An arginine sits on a helix near the start of the target, between a lysine and a leucine, offering both a positive tip for hydrogen bonds and a long stem for packing. The target is a helix-turn-helix domain-containing protein from Clostridium, and the binder is an antibody Fv.

Target sequence: MRILNIVENARKRLKLTQKNLAIKCRTRQSYISEIENYKRIPSKRLLLKLSKNLDLCPILIMQECLCRDCKIKEGCGIGKIIAKK

Starting antibody: VH: EVQLLESGGGLVQPGGSLRLSCAASGLTGINYELTWVRQAPGKGLEWVSGISGYQGRPYYADSVKGRFTISRDNSKNTLYLQMNSLRAEDTAVYYCAKALQAYLYFDYWGQGTLVTVSS VL: DIQMTQSPSSLSASVGDRVTITCRSSQGIDNNLAWYQQKPEKAPQSLIYAASRLASGVPSRFSGSGSGTDFTLTISNLQPEDFATYYCQQGYAYPLTFGGGTKVEIK

The two are predicted to dock like this:
Amino acid sequence: MRILNIVENARKRLKLTQKNLAIKCRTRQSYISEIENYKRIPSKRLLLKLSKNLDLCPILIMQECLCRDCKIKEGCGIGKIIAKK
Amino acid sequence: EVQLLESGGGLVQPGGSLRLSCAASGLTGINYELTWVRQAPGKGLEWVSGISGYQGRPYYADSVKGRFTISRDNSKNTLYLQMNSLRAEDTAVYYCAKALQAYLYFDYWGQGTLVTVSS
Amino acid sequence: DIQMTQSPSSLSASVGDRVTITCRSSQGIDNNLAWYQQKPEKAPQSLIYAASRLASGVPSRFSGSGSGTDFTLTISNLQPEDFATYYCQQGYAYPLTFGGGTKVEIK
């Protein structure tokens, strides 16, 4: 069963299409789609815009993008700071 | 371990005010939402209000909007619910709960505090 | 607002039985559904999130399935401690909403 990406979840909760979010972040819809499908990580600029528009800590967004398959998460100090996905 | 402890419940007349507190311990990071969920005697669960840990954005059920105010004090690790213009239908056990930001499901709950609104 | 309809409202079963509780949303909610257990005079506790994922410490006899609008909680090999009321909850959109609950009584 597919678990929705945290960016996709937050976007849908705010009733935003990928295009609506892209406009708010001043980026392309395709970039949003790539992030939600784990094809690309956001630039620093986009990360901060996503964080503001979706009300998500930028660290949580980066954890989603980089740490999806992390094997050390039980012993990772960052995991204690970030809410479990 | 996350622990949540509610206080401030009691008996109050219709039209009155009450402030609930939730003392939190074991919370780490800011990637959660703190929430009030209530349960009238013999009834089901009703989400009342939530506040995000990151930007502190408040959210309210329509039934309480304009009457209740959620807030948090990160220095005291305490969540508050200011309840004004109370009505009989606000009578319930009020739970403090922690939601994971990604899915807004409640992984930790307090024991609850009873609010009774009657004359 | 997204209405959550839960059935049955109550059921009785014996230890060892398999029981199934259903939850239906008034619109699509993807997999953004959670299940909770509440024992008398206690706070609810998380069982399932994201429709099918077990919360920490939850026995494997609990399972969840479904997506979209139709969801199921299954308890296999029912135990005496499973006597409780079960609630579904959608986290898809504000306001967050719960099902009406299902009381499971052990014969």
């Amino acid at each position: 069963m597919r678990i929705l990406n945290i960016v996709e979840n937050a976007r849908k909760r705010l009733k935003l299409t990928q295009k609506n979010l892209a406009i708010k972040c001043r980026t392309r819809q395709s970039y949003i789609s790539e992030i939600e499908n784990y094809k690309r990580i956001p630039s620093k600029r986009l990360l901060l815009k996503l964080s503001k528009n979706l009300d998500l800590c930028p660290i949580l967004i980066m954890q989603e993008c980089l740490c999806r398959d992390c094997k050390i998460k039980e012993g990772c100090g960052i995991g204690k700071i970030i809410a479990k996905k | 371990e996350v622990q949540l402890l509610e206080s401030g419940g009691g008996l109050v007349q219709p039209g009155g005010s009450l402030r609930l507190s939730c003392a939190a311990s074991g919370l780490t990071g800011i990637n959660y939402e703190l929430t009030w969920v209530r349960q009238a005697p013999g009834k089901g669960l009703e989400w009342v209000s939530g506040i995000s840990g990151y930007q502190g954005r408040p959210y309210y059920a329509d039934s309480v909007k304009g009457r209740f105010t959620i807030s948090r004090d990160n220095s005291k690790n305490t969540l508050y619910l200011q309840m004004n213009s109370l009505r009989a239908e606000d009578t319930a056990v009020y739970y403090c709960a922690k939601a994971l930001q990604a899915y807004l499901y409640f992984d930790y709950w307090g024991q609850g505090t009873l609010v009774t609104v009657s004359s | 607002d997204i209405q959550m309809t839960q059935s049955p409202s109550s059921l009785s079963a014996s230890v060892g039985d398999r029981v199934t509780i259903t939850c239906r949303s008034s619109q699509g909610i993807d997999n953004n559904l959670a299940w909770y257990q509440q024992k008398p005079e206690k706070a609810p506790q998380s069982l399932i999130y994201a429709a099918s994922r077990l919360a920490s410490g939850v026995p494997s006899r609990f399972s969840g399935s479904g997506s979209g609008t139709d969801f199921t909680l299954t308890i296999s090999n029912l135990q005496p401690e499973d006597f409780a009321t079960y609630y579904c909850q959608q986290g898809y959109a504000y306001p967050l909403t719960f099902g009406g609950g299902t009381k499971v009584e052990i014969k």

That arginine is R13. Target residues carry no prefix, while H: and L: mark the antibody's heavy and light chains, each numbered sequentially. Every structure and binding effect here is computed, not measured. Each design is made from, and compared with, the best one so far, called the parent.

The starting antibody has no reliably modelled position on the target, so its contacts are unknown. Does combining H:Y54->V and H:Q55->R in CDR-H2 with H:L100->Q in CDR-H3 raise, lower or preserve predicted binding? It lowers it, and the parent stays. The new design cannot be placed reliably either, so no contact explains the loss.

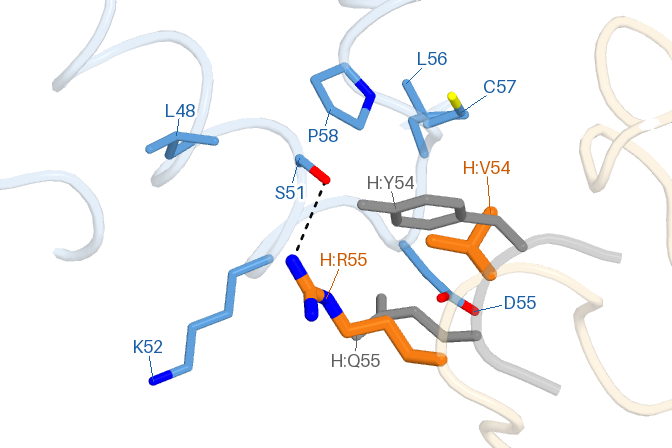
H:Y54->V and H:Q55->R near S51, K52 and D55 to P58, with old side chains gray, new ones orange and target residues blue. Each close-up shows one of several predicted models, with close polar atoms joined by dashes; the text follows the consensus of the predictions, so the two can differ.

Which way does predicted affinity move with L:N31->Y, which puts an aromatic ring in place of a small amide in CDR-L1? Hardly anywhere, so the parent is kept. The docking remains too uncertain to say what either side chain touches.

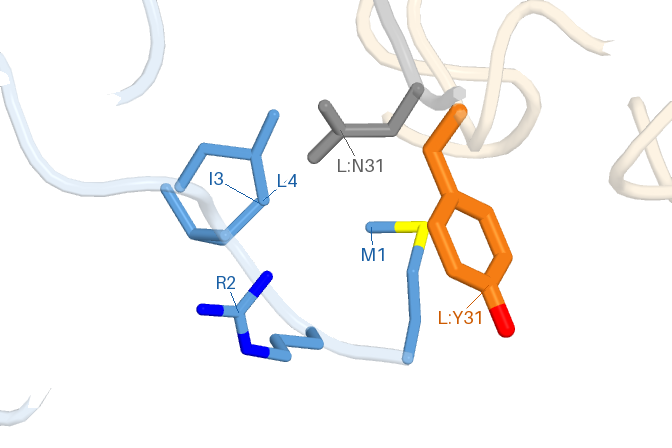
L:N31->Y with target residues M1 to L4.

H:L104->M exchanges a branched CDR-H3 side chain, its contacts still unknown, for an unbranched one. Is it true that this would impair recognition? Not true; predicted recognition improves, and this design becomes the parent. The antibody now settles into a credible pose, with H:M104 against R13. Flexible methionine may fit along the arginine more easily than leucine does.

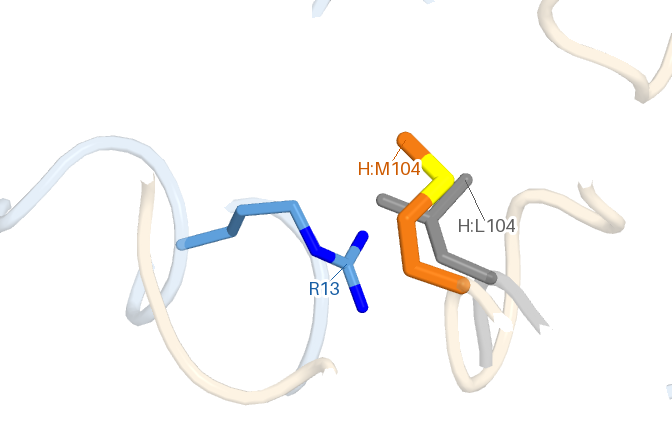
H:L104->M with R13.

In this parent, H:R57 in CDR-H2 rests against D55. In CDR-L3, the backbone of L:G91 hydrogen-bonds to R13, and L:Y94 lies on R13 and L14. Do H:R57->H, L:G91->R and L:Y94->I together strengthen, weaken or maintain modelled binding? They weaken it greatly and are dropped. The pose becomes uncertain again. A positive charge introduced near R13 and the loss of a packing ring are both plausible causes, but their effects cannot be separated.

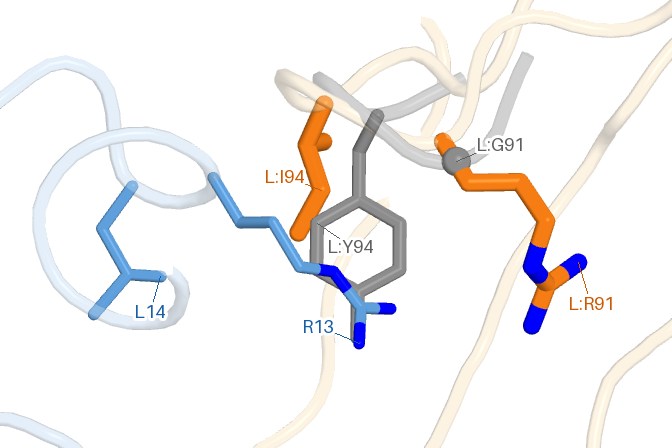
L:Y94->I and L:G91->R with R13 and L14.

L:Y92, also in CDR-L3, leans on K12. In which direction does L:Y92->E send the computed affinity? Downward, so tyrosine stays. No dependable pose survives. Glutamate might have paired with the lysine's charge, but a broad ring against its hydrocarbon stem seems to be worth more.

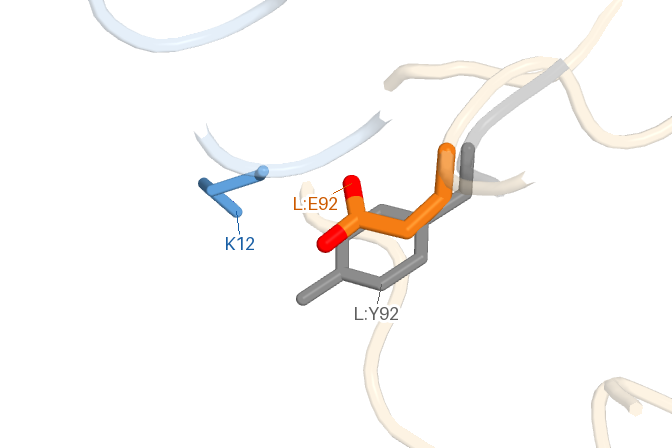
L:Y92->E with K12.

H:Y54 hydrogen-bonds to S51 and covers L56, C57 and P58, L:N31 bonds to the R2 backbone, and L:G91 has its backbone bond to R13. Would H:Y54->F, L:N31->I and L:G91->D together harm recognition? No; it is predicted to improve, and all three swaps enter the parent. H:F54 gives up the S51 bond but lies across D55 to P58, a largely nonpolar patch that should suit phenylalanine. L:I31 packs against R2 and L4, and L:D91 keeps the backbone bond. Nearby, L:D30 gains a salt bridge to R2 and L:N32 a bond to N9, while H:A102 and L:Y49 lose contacts. No single swap can claim the gain.

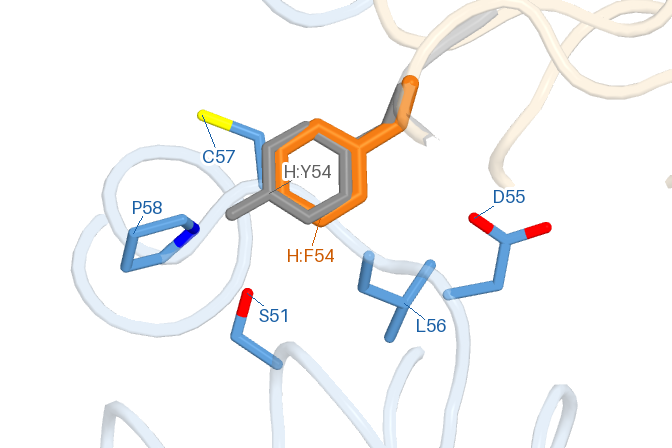
H:Y54->F with S51 and D55 to P58.

H:L27 in CDR-H1 makes no lasting contact, H:F54 covers D55 to P58, and L:R53 in CDR-L2 touches M1 and I3 while bonding to the R2 backbone. Is predicted binding higher, lower or unchanged with H:L27->V, H:F54->R and L:R53->S? Lower, and the parent stands. H:V27 still has no steady partner, H:R54 retains only L56 and C57, and L:S53 merely grazes M1. Neighboring contacts with D55, C57 and L60 also go, although H:Q101 reaches L60. Thinner packing at both patches probably contributes.

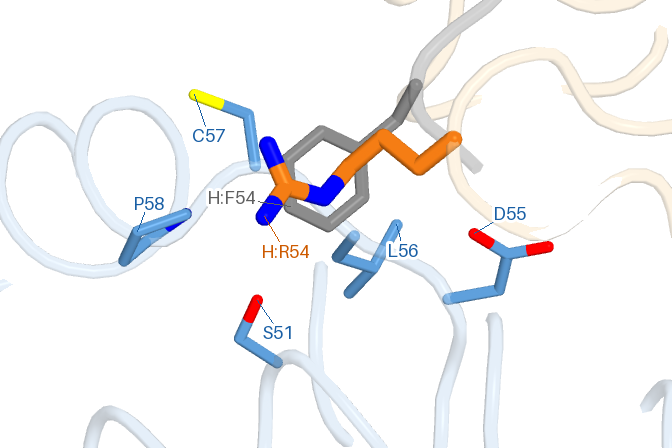
H:F54->R with S51 and D55 to P58.

H:A102 in CDR-H3 touches I6, and its backbone bonds to N9. Where does modelled affinity go with H:A102->Y? Upward, making this the new parent. Tyrosine keeps those contacts and adds hydrogen bonds to the L4 backbone and E64, although H:Q55 loses a backbone bond to D55. The ring likely fills space that alanine leaves empty and carries its hydroxyl to polar partners beyond.

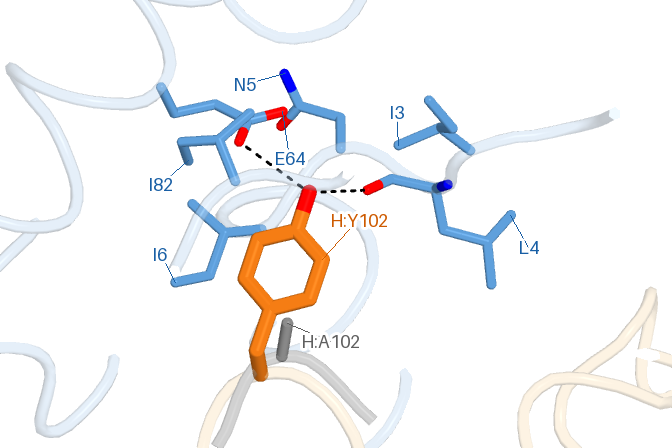
H:A102->Y with I3 to I6, E64 and I82.

H:N31 in CDR-H1 packs against L60, and L:D91 now holds R13 through both a backbone bond and a salt bridge. Is it true that H:N31->D, paired with the reversion L:D91->G, would impair recognition? Not true; predicted recognition improves, and both swaps are carried forward. The changed residues do little to explain this, since each only brushes its former partner. Elsewhere, H:Y102 gains packing on N9, the framework residue L:D1 pairs with K15, and L:I31 shifts from R2 and L4 to M1, while L:D30 releases R2. The benefit may come from this resettling of the interface.

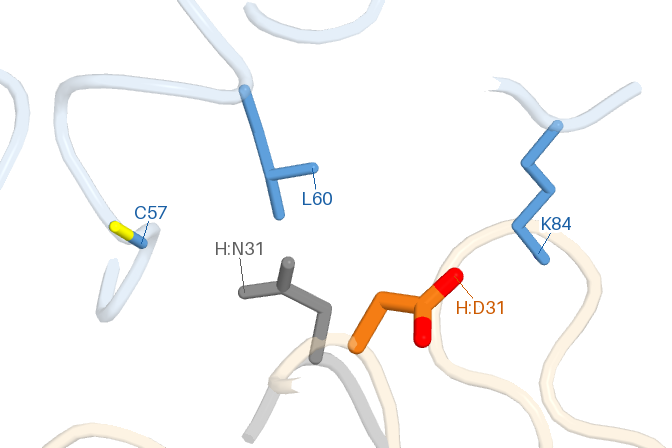
H:N31->D with C57, L60 and K84.

H:Y102 now packs against I6, N9 and K85, bonds to the L4 backbone, and uses its own backbone to bind N9 and R13. Does H:Y102->Q raise, lower or preserve computed binding? It lowers it, so tyrosine remains. Glutamine keeps only the L4 bond, and new contacts from other residues to R2 and L4 do not compensate. Since alanine also does less well here, the ring's bulk appears to matter beyond that one hydrogen bond.

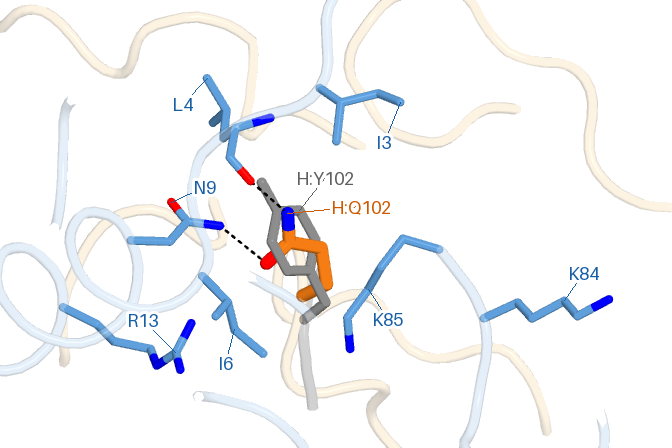
H:Y102->Q with L4, I6, N9, R13 and K85.

H:M104 lies against R13. Which way does H:M104->R move the expected affinity? Downward, and methionine is retained. The new arginine still packs there but brings its positive charge close to that of R13, and H:Q101 trades its bond to the D55 backbone for contact with L56. Repulsion is the likely cost, suggesting that this position needs neutrality as well as flexibility.

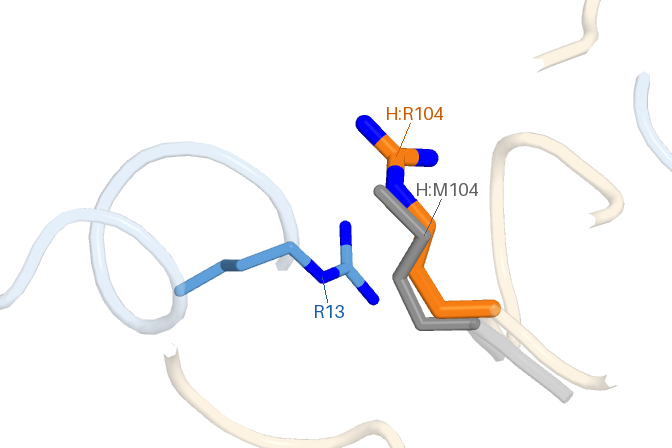
H:M104->R with R13.

H:Y103 in CDR-H3 only skims I3, R13 and K85. Would H:Y103->R damage recognition? Yes, severely in the prediction, and the swap is discarded. Arginine makes similarly faint contact with I3, N9 and R13, and L:I31 slides from M1 to I3. These small changes hardly account for such a loss. The ring may support the loop's shape, and extra positive charge may be unwelcome near R13.

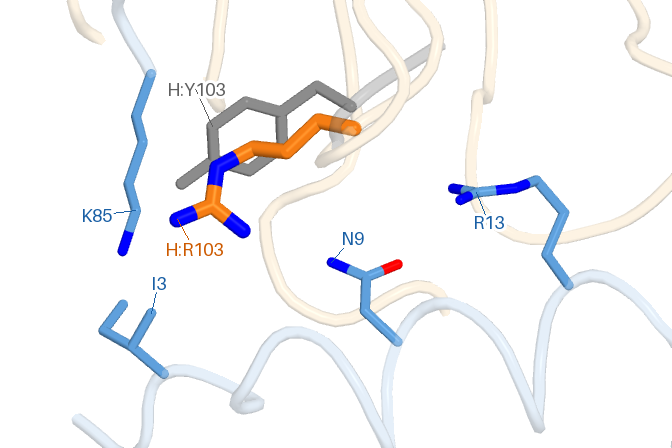
H:Y103->R with I3, N9, R13 and K85.

L:Y94 covers R13 and L14, while its backbone bonds to the R13 backbone and to K15. Does L:Y94->D help, hurt or leave unchanged the predicted binding? It hurts it badly, so the parent is kept. Aspartate forms a salt bridge with R13, as does H:E33, but the L14 packing and the backbone bonds at L:94 disappear. H:Q101 and H:Y102 lose their backbone bonds to R13 too, and H:E33 sits near the like-charged D55. Charge pairing apparently cannot replace the close fit around the arginine.

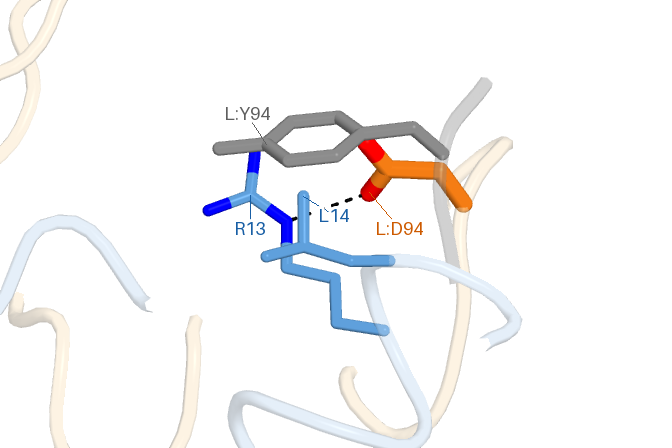
L:Y94->D with R13 and L14.

H:D31 just brushes L60, and H:L100 has no persistent target contact. What happens to modelled affinity with H:D31->L and H:L100->F? It falls steeply, and neither swap is kept. H:L31 packs against L60 and H:F100 against K85, but H:Y102 loses its packing on N9 and K85. The added ring may displace that more useful tyrosine, though either swap could be responsible.

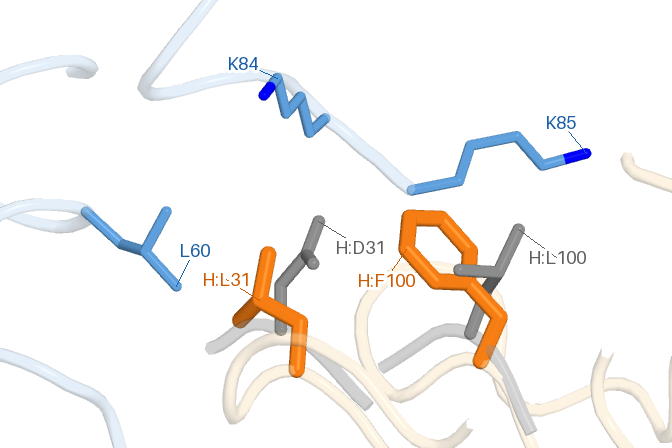
H:D31->L and H:L100->F with L60, K84 and K85.

L:Y94->F removes only the hydroxyl from the residue that covers R13 and L14 and makes backbone bonds with R13 and K15. Is it true that recognition would suffer? True, it is predicted to suffer, and tyrosine stays. Phenylalanine keeps all those contacts, so they do not explain the decline. H:E33 again comes close to D55, hinting that the hydroxyl helps organize its surroundings. The loss is milder than with aspartate, consistent with the ring doing much of the work.

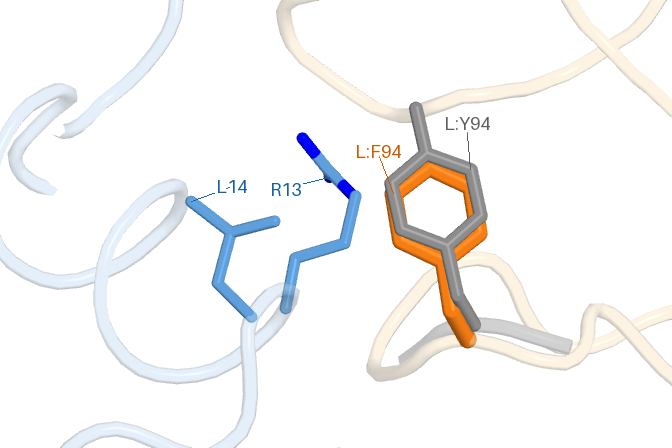
L:Y94->F with R13 and L14.

H:D31 has slight contact with L60, as does L:D30 in CDR-L1 with L4. Do H:D31->E and L:D30->Q raise, lower or preserve predicted binding? They roughly preserve it, leaving the parent in place. The longer H:E31 reaches L60, I82 and A83 and bonds to the A83 backbone, while L:Q30 packs against M1 and L4. These contacts near the target's chain ends bring no net gain, perhaps because those ends are mobile.

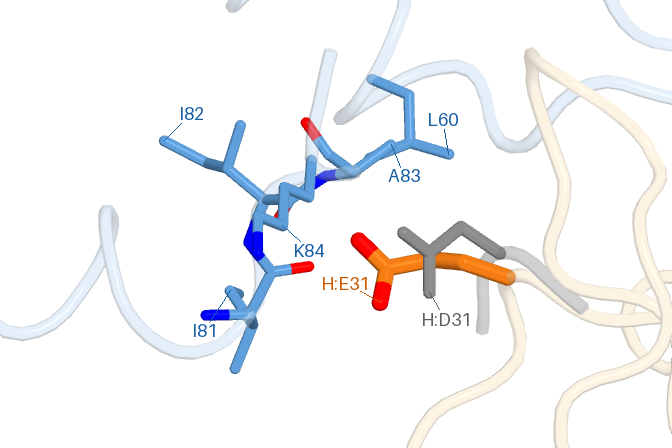
H:D31->E with L60 and I81 to K84.

In which direction does computed affinity move with H:Y103->V, which shrinks the side chain that skims I3, R13 and K85? Downward, and the parent is unchanged. Valine lightly touches L4, N9 and R13. Next door, H:Y102 shifts from I6 and N9 toward L4, and L:D1 loses K15, while L:D30 picks up R2 and L4. With both valine and arginine faring worse, H:Y103 probably has a structural role, bracing the loop.

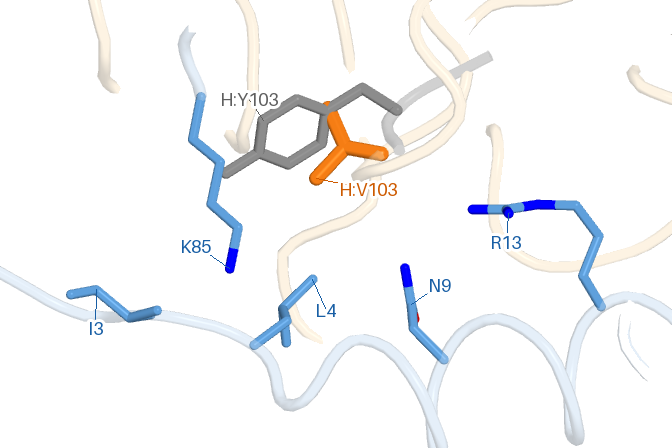
H:Y103->V with I3, L4, N9, R13 and K85.

The best design overall carries H:N31->D, H:Y54->F, H:A102->Y, H:L104->M and L:N31->I. It is predicted to bind far better than the starting antibody, with a confidently modelled interface.

Final antibody: VH: EVQLLESGGGLVQPGGSLRLSCAASGLTGIDYELTWVRQAPGKGLEWVSGISGFQGRPYYADSVKGRFTISRDNSKNTLYLQMNSLRAEDTAVYYCAKALQYYMYFDYWGQGTLVTVSS VL: DIQMTQSPSSLSASVGDRVTITCRSSQGIDINLAWYQQKPEKAPQSLIYAASRLASGVPSRFSGSGSGTDFTLTISNLQPEDFATYYCQQGYAYPLTFGGGTKVEIK

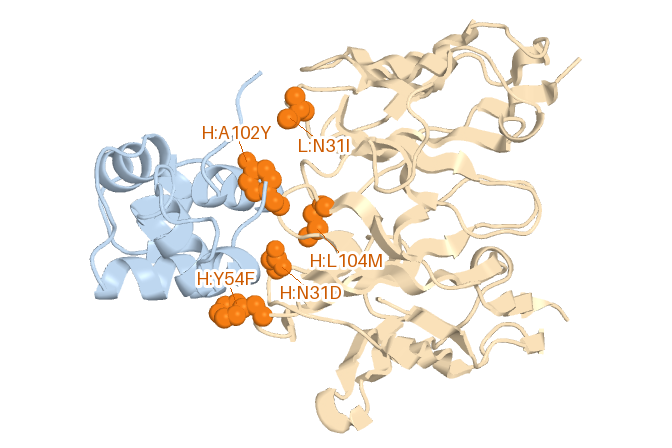
The final complex, with the target pale blue, the antibody pale orange and side chains that differ from the start as orange spheres.

The predictions favor a binder that surrounds R13 with neutral side chains and backbone hydrogen bonds. That means flexible methionine at H:104, backbone bonds from H:Q101 and H:Y102, and tyrosine at L:94 spanning R13 and L14. Along the same helix, they favor tyrosine at L:92 against K12 and at H:102 against I6 and N9, with H:Y103 retained despite its faint contacts.

On the second patch, the best model lays H:F54 over D55 to P58 and H:I30 on C57 and L60, while H:S52, H:Q55 and H:Y59 hydrogen-bond to D55 and H:R57 rests against it. These roles are less certain, because no swap tests them alone.

The predictions argue against placing arginine near R13, trading packing tyrosines for acids in pursuit of salt bridges, and accepting new peripheral contacts that unseat H:Y102.